Engineer: The target is a DUF1795 domain-containing protein from Planctomycetia: MSASYEKFGVRFLYPENWAVAEEQLNEWPRSVSVQSPTGAYWELQVYPSRMSPVRLTNEVLEAMRQIYTDIESKAVTEDLWSVTAKGYDLDFFCLDFLITCSVRCFRVGSRTCLLTCQAESREFESQQAVFAAITKSLLDNA

The starting nanobody is: QVQLVESGGGLVQPGRSLRLSCAASGYIPIIGRMAWYRQAPGKQRELVASISLIGIALYADSVKGRFTISRDNGKNTVYLQMNSLKPEDTAVYYCNVNSPDYWGQGTQVTVSS

Backbone model:
Amino acid sequence: MSASYEKFGVRFLYPENWAVAEEQLNEWPRSVSVQSPTGAYWELQVYPSRMSPVRLTNEVLEAMRQIYTDIESKAVTEDLWSVTAKGYDLDFFCLDFLITCSVRCFRVGSRTCLLTCQAESREFESQQAVFAAITKSLLDNA
Amino acid sequence: QVQLVESGGGLVQPGRSLRLSCAASGYIPIIGRMAWYRQAPGKQRELVASISLIGIALYADSVKGRFTISRDNGKNTVYLQMNSLKPEDTAVYYCNVNSPDYWGQGTQVTVSS
Repeated sequence: MSASYEKFGVRFLYPENWAVAEEQLNEWPRSVSVQSPTGAYWELQVYPSRMSPVRLTNEVLEAMRQIYTDIESKAVTEDLWSVTAKGYDLDFFCLDFLITCSVRCFRVGSRTCLLTCQAESREFESQQAVFAAITKSLLDNA
Repeated sequence: QVQLVESGGGLVQPGRSLRLSCAASGYIPIIGRMAWYRQAPGKQRELVASISLIGIALYADSVKGRFTISRDNGKNTVYLQMNSLKPEDTAVYYCNVNSPDYWGQGTQVTVSS
């Protein structure tokens, strides 16, 4: 059904059959991700200070442009229940797959969260409700 | 769908340097950290260094000040510059991408006189 993750001041619920990967060094920033059996990814990076969401997401976009020269981007401002997030919706080809990636950055207390959801585009659409549920569970406990 | 190929390992004398490279091909998550792990005979695999998409590097205490991780996003390549090598650095070094977790085949580094 669902499993829970709770470490370094972060708590969220995720589908029980999704795999967890997390940063193993005891330093900041911290990262944790969950991956579906079908290749959908939800990843959270937590920075220990308040950072500019626009600046941080722009650094991500520029890094992505170095890797994926065919990338299409759309700037987004989105209200996520208790926070306003800024970021990008990205589409690009990797091998023969069209990939959709959602990048969002928002502040929670004294910290800054960088949230990335990614999958092959049709899988992304089918998993949007699951991504939203995980994100809501994160924010409900923030 | 992801291949990670390490290179640059070898036999060197203490105090010398080596530079490891790991080229990634195929699908790599845009947010994945790239990392180097190592495993010495009879020991568990340990994280040596990791580097984020935007260049934030983290190091194990045992290598701080001697090793430098870097990445070239345009080439999908991560590097480990290993200076002032010691016999205790002898291990198989593995390239890793986190999220999803992919591993290279490893490259042997041997530090011995």

Analyst: Every structure and binding outcome here is computed rather than measured.

Engineer: Numbering each chain sequentially, binder Pro100 in CDR3 rests against target Tyr41. Would glutamine in place of Pro100 disrupt binding?

Analyst: No, predicted binding improves greatly, and this mutant becomes the running best. Glutamine hydrogen-bonds to target Gln35, which proline's side chain cannot do, and that probably helps.

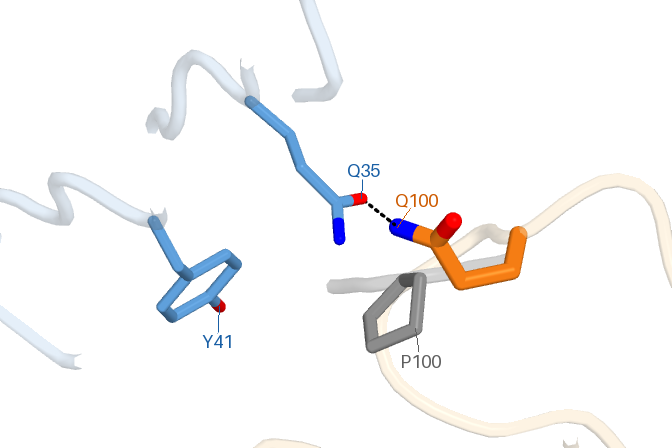
Glutamine (orange) replaces Pro100 (gray) near target Gln35 and Tyr41 (blue). In every panel, a dashed line is a polar contact in that particular model; the discussion ignores those that don't recur across predictions.

Engineer: In CDR2, Ile54 touches target Glu59 and Val60, and Ile56 touches target Pro29 and Tyr47. Do valine in place of Ile54 and leucine in place of Ile56 make a stronger binder?

Analyst: No, it is predicted to be much weaker. The binder shifts, with both residues meeting target Val60 and valine also reaching Met64. Shape seems to matter beyond hydrophobicity.

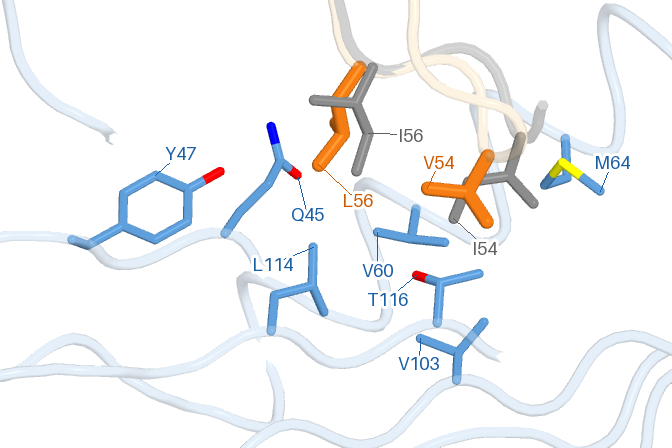
Valine and leucine replace Ile54 and Ile56 near target Tyr47, Val60 and Met64.

Engineer: Ile30 in CDR1 has no consistent contact. Does leucine in place of Ile30 strengthen, weaken or preserve binding?

Analyst: Weakens it, by this prediction. Leucine reaches target Ile67, but contacts elsewhere disappear, including Gln100's bond to target Gln35, perhaps outweighing the gain.

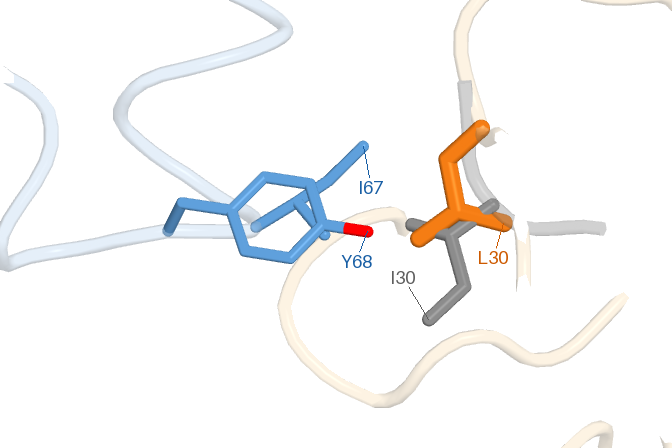
Leucine replaces Ile30 near target Ile67 and Tyr68.

Engineer: CDR1's Tyr27 and Ile31 touch target Ile99 and Tyr68, respectively. Is the binder improved by methionine in place of Tyr27 and valine in place of Ile31?

Analyst: It appears not; modelled binding worsens. Methionine only grazes target Cys94, and valine meets Thr116. Either smaller side chain may fill its space less well.

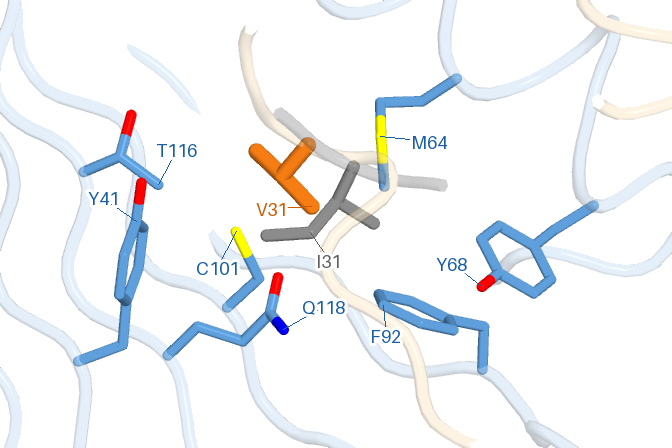
Valine replaces Ile31 near target Tyr68 and Thr116.

Engineer: Binder Ile30 lacks a stable partner, while Gln100 bonds to target Gln35. Would proline in place of Ile30 with serine in place of Gln100 beat the running best?

Analyst: Probably not; it is expected to fall short. Proline meets target Tyr41, but serine loses the Gln35 bond, possibly for lack of reach.

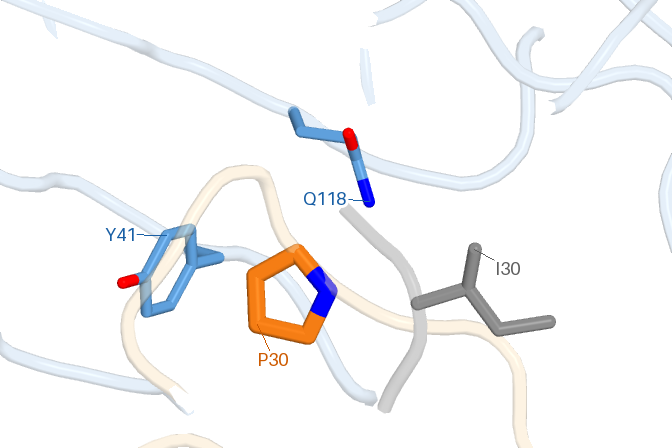
Proline replaces Ile30 near target Tyr41 and Gln118.

Engineer: Binder Ile54 lies against the target helix at Glu59 and Val60. Would glutamine in place of Ile54 disrupt binding?

Analyst: Yes, predicted binding weakens. Glutamine keeps those neighbours and adds hydrogen bonds to target Gln45 and Tyr47, though binder Ile31 leaves target Tyr68. Burying a polar amide may cost more than those bonds repay.

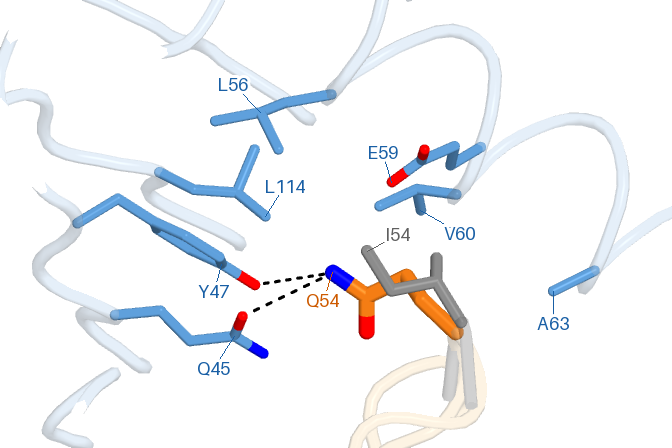
Glutamine replaces Ile54 near target Gln45, Tyr47, Glu59 and Val60.

Engineer: Ile28 in CDR1 makes no lasting contact. Does proline in place of Ile28 give a stronger binder?

Analyst: No, a far weaker one, as modelled. Proline meets target Thr38 and Gly39, and the binder shifts, losing CDR2 contacts with target Glu59 and Ala63. The rigid ring may redirect the loop.

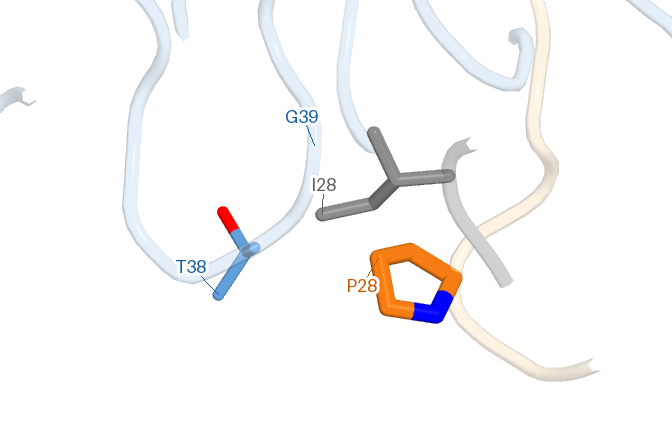
Proline replaces Ile28 near target Thr38 and Gly39.

Engineer: Leu53 in CDR2 nestles against target Ala63 and Met64. What is your estimate for serine in place of Leu53?

Analyst: Predicted binding weakens sharply. Serine hydrogen-bonds to target Gln118 as the binder moves, and neighbouring CDR2 contacts are lost. Leucine's hydrophobic bulk probably anchors this loop on the helix.

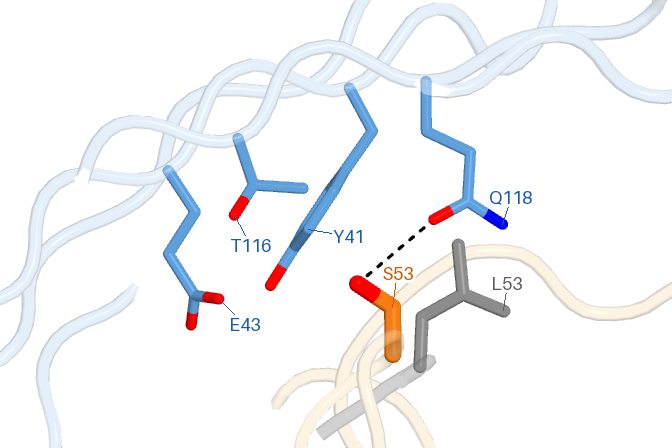
Serine replaces Leu53 near target Tyr41, Glu43 and Gln118.

Engineer: Neither Pro29 nor Gly32 in CDR1 reliably touches the target. Do glycine in place of Pro29 and threonine in place of Gly32 improve the binder?

Analyst: It appears so; predicted binding improves, and both carry forward. Glycine's backbone hydrogen-bonds to target Tyr68, threonine to target Glu43, and binder Ile30's backbone to target Gln118. Flexibility and the new hydroxyl could each contribute.

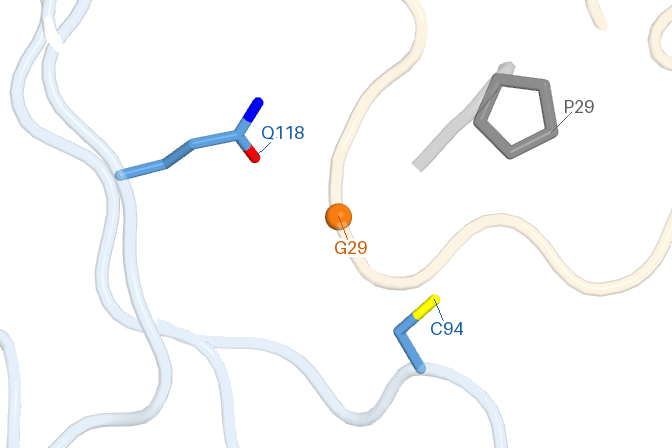
Glycine replaces binder Pro29 near target Cys94 and Gln118.

Engineer: Ser99 in CDR3 touches target Ala21. Would phenylalanine in place of Ser99 beat the running best?

Analyst: Probably not; it is predicted to fall far short. The ring adds contact with target Glu23, but the binder shifts and Thr32 loses target Glu43, suggesting too little room.

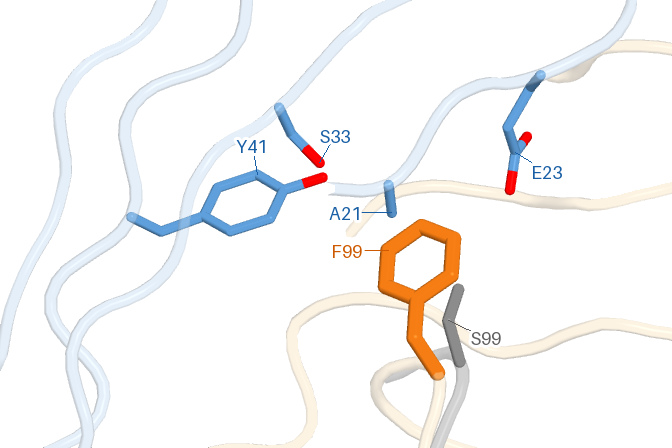
Phenylalanine replaces Ser99 near target Ala21 and Glu23.

Engineer: Binder Ile30 now contacts target Met64, Tyr68 and Gln118, with Ser99 still on target Ala21. Would leucine in place of Ile30 plus phenylalanine in place of Ser99 disrupt binding?

Analyst: Yes, severely, by prediction. The binder sits differently, with leucine on target Cys94 and Ile99, and phenylalanine on Ala21 and Glu23. Phenylalanine does badly alone, so it is the likelier cause.

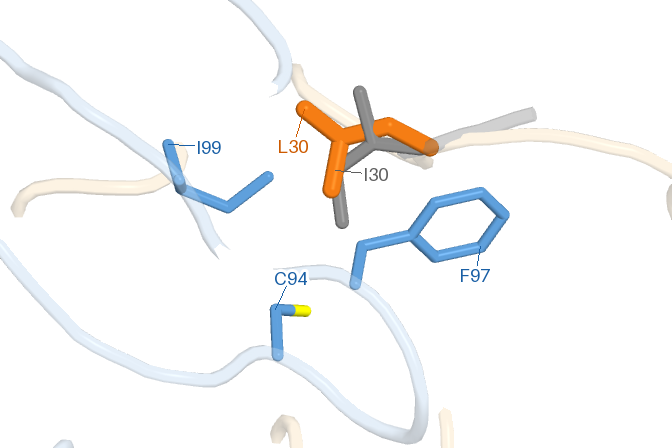
Leucine replaces Ile30 near target Cys94, Phe97 and Ile99.

Engineer: Binder Gln100 now only brushes target Gln35 and Tyr41. Is the mutant with arginine in place of Gln100 stronger?

Analyst: No, it is expected to bind about as well, so glutamine stays. Arginine hydrogen-bonds to target Gln35, apparently for no net gain.

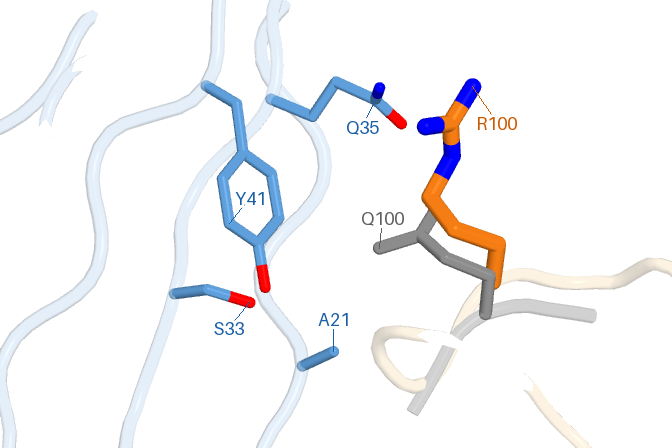
Arginine replaces Gln100 near target Gln35 and Tyr41.

Engineer: CDR1's Arg33 forms a salt bridge with target Glu23 and contacts target Pro29, Arg30 and Ser31. CDR3's Asn98 touches target Tyr41. Do lysine in place of Arg33 and leucine in place of Asn98 strengthen, weaken or preserve binding?

Analyst: They weaken it, as computed. Lysine keeps the salt bridge, while leucine trades target Tyr41 for Ala21 and Glu22. That trade may be costly, but neither substitution is isolated.

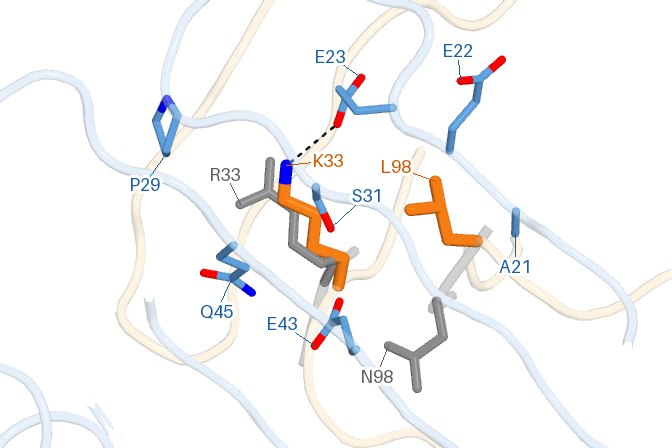
Lysine and leucine replace Arg33 and Asn98 near target Ala21, Glu22 and Glu23.

Engineer: With binder Arg33 paired to target Glu23 and Ser99 on target Ala21, do leucine in place of Arg33 and asparagine in place of Ser99 improve things?

Analyst: It appears not; predicted binding hardly changes, and neither is kept. Both merely skim the target around Glu23, so the salt bridge seems dispensable.

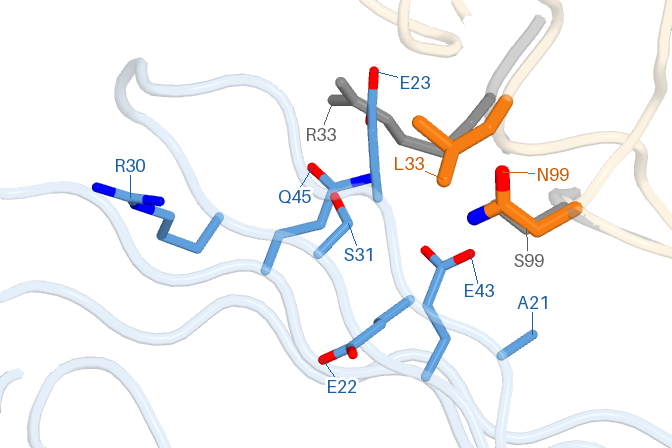
Leucine and asparagine replace Arg33 and Ser99 near target Ala21, Glu23 and Ser31.

Engineer: CDR2's Leu58 touches target Leu25, Glu27, Pro29 and Arg30, and Ser99 touches target Ala21. Would tryptophan in place of Leu58 with tyrosine in place of Ser99 beat the running best?

Analyst: Probably not; predicted binding is far worse. Tryptophan hydrogen-bonds to target Glu27 but loses leucine's other contacts. Tyrosine meets target Ala21 and Glu23, as phenylalanine does. Either ring could be too bulky.

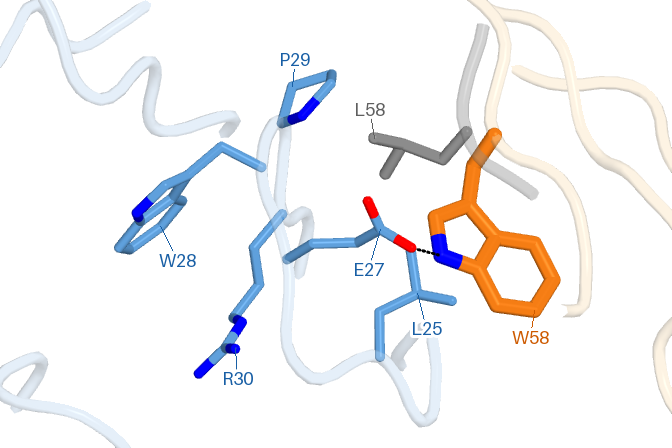
Tryptophan replaces Leu58 near target Leu25, Glu27 and Pro29.

Engineer: Would serine in place of Arg33, removing the charge that pairs with target Glu23, disrupt binding?

Analyst: No, modelled binding looks undisturbed, though arginine stays. Serine hydrogen-bonds to target Glu23, and extra packing by binder Ile30 and Leu53 may compensate.

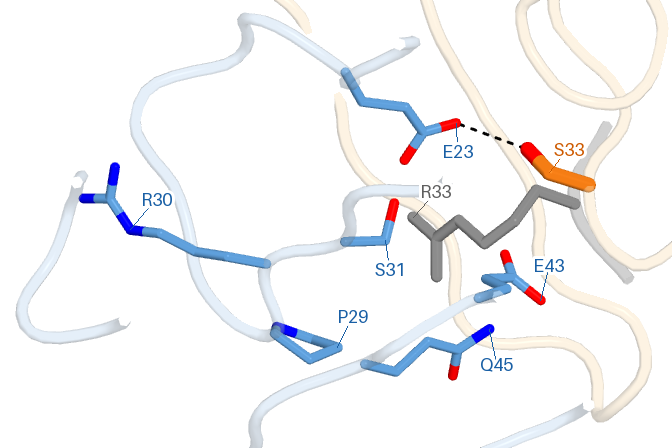
Serine replaces Arg33 near target Glu23 and Ser31.

Engineer: Binder Ile30 touches target Met64, Tyr68 and Gln118, while CDR2's Ser52 grazes target Gln45 and Tyr47. Is the binder improved by leucine in place of Ile30 and threonine in place of Ser52?

Analyst: It appears so; computed binding improves, and both are kept. Leucine retains target Met64 and the backbone bond to Gln118, while threonine makes only faint contact. Binder Arg33 gains bonds to target Tyr41 and Glu43, and binder Tyr59's backbone to target Glu27. The benefit may be indirect and, given leucine's earlier results, dependent on context.

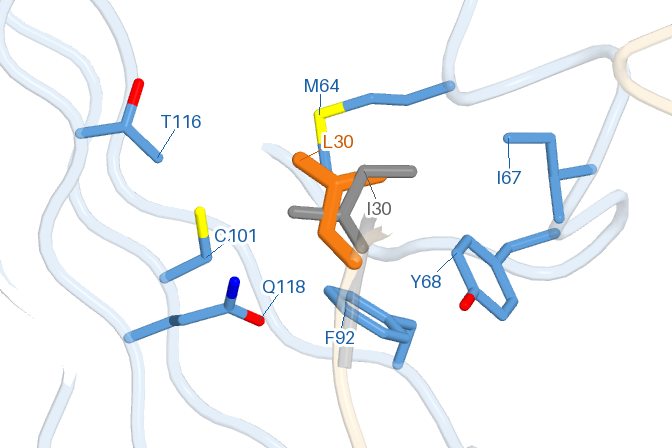
Leucine replaces Ile30 near target Met64, Tyr68 and Gln118.

Engineer: In CDR1, Gly26 brushes target Leu95 and Thr32 hydrogen-bonds to target Glu43. Would glutamate in place of Gly26 and histidine in place of Thr32 beat the running best?

Analyst: Probably not; this mutant is expected to bind less well. Glutamate adds little contact, while histidine lies against target Tyr41 and Thr116. Losing threonine's bond, and Arg33's bond to target Tyr41, may explain the decline.

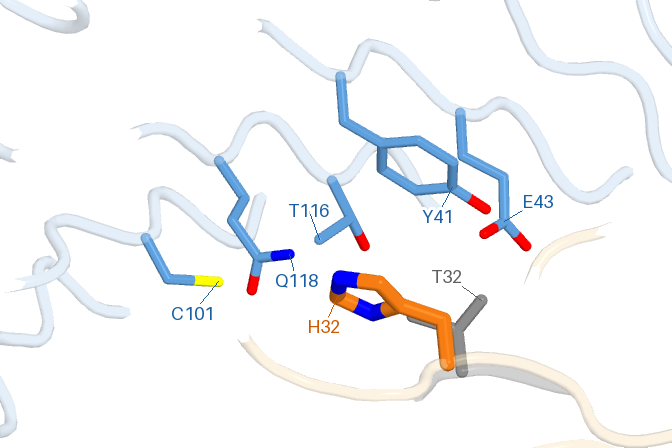
Histidine replaces Thr32 near target Tyr41, Glu43 and Thr116.

Engineer: Which design is best overall?

Analyst: The one carrying Gly29, Leu30, Thr32, Thr52 and Gln100, predicted to bind far better than the start, with a confidently modelled interface: QVQLVESGGGLVQPGRSLRLSCAASGYIGLITRMAWYRQAPGKQRELVASITLIGIALYADSVKGRFTISRDNGKNTVYLQMNSLKPEDTAVYYCNVNSQDYWGQGTQVTVSS

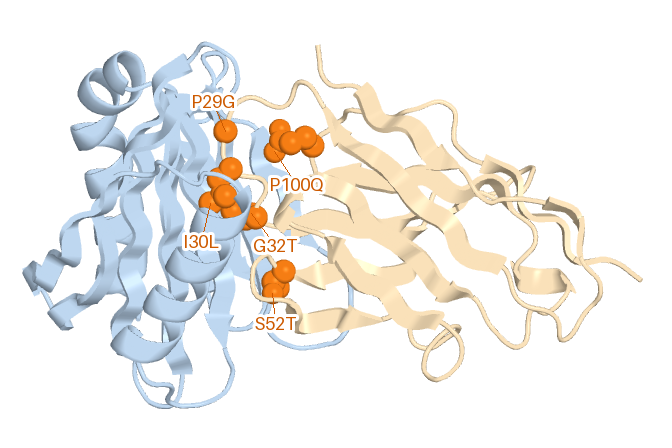
The final complex shows the target in pale blue and the binder in pale orange, with substituted side chains as orange spheres.

Engineer: What does this target want from a binder?

Analyst: The predictions favor hydrophobic side chains in CDR2: Leu53 and Ile54 against the target helix, Ile56 on target Pro29 and Tyr47, and Leu58 on target Glu27 and Trp28. In CDR1, they favor backbone hydrogen bonds from Gly29 and Leu30 to target Tyr68 and Gln118, plus a small hydroxyl-bearing residue at 32 for target Glu43. Framework Lys64 pairs with target Glu27, and CDR3's Asn98 rests on target Tyr41.

Binder position 100 does well with glutamine or arginine, although the final contacts do not explain why, and position 33 tolerates serine in the background tried. The predictions argue against aromatic rings at 99, proline at 28, serine at 53 and glutamine at 54. On that hydrophobic patch, new hydrogen bonds do not appear to make up for losing a well-fitted nonpolar side chain.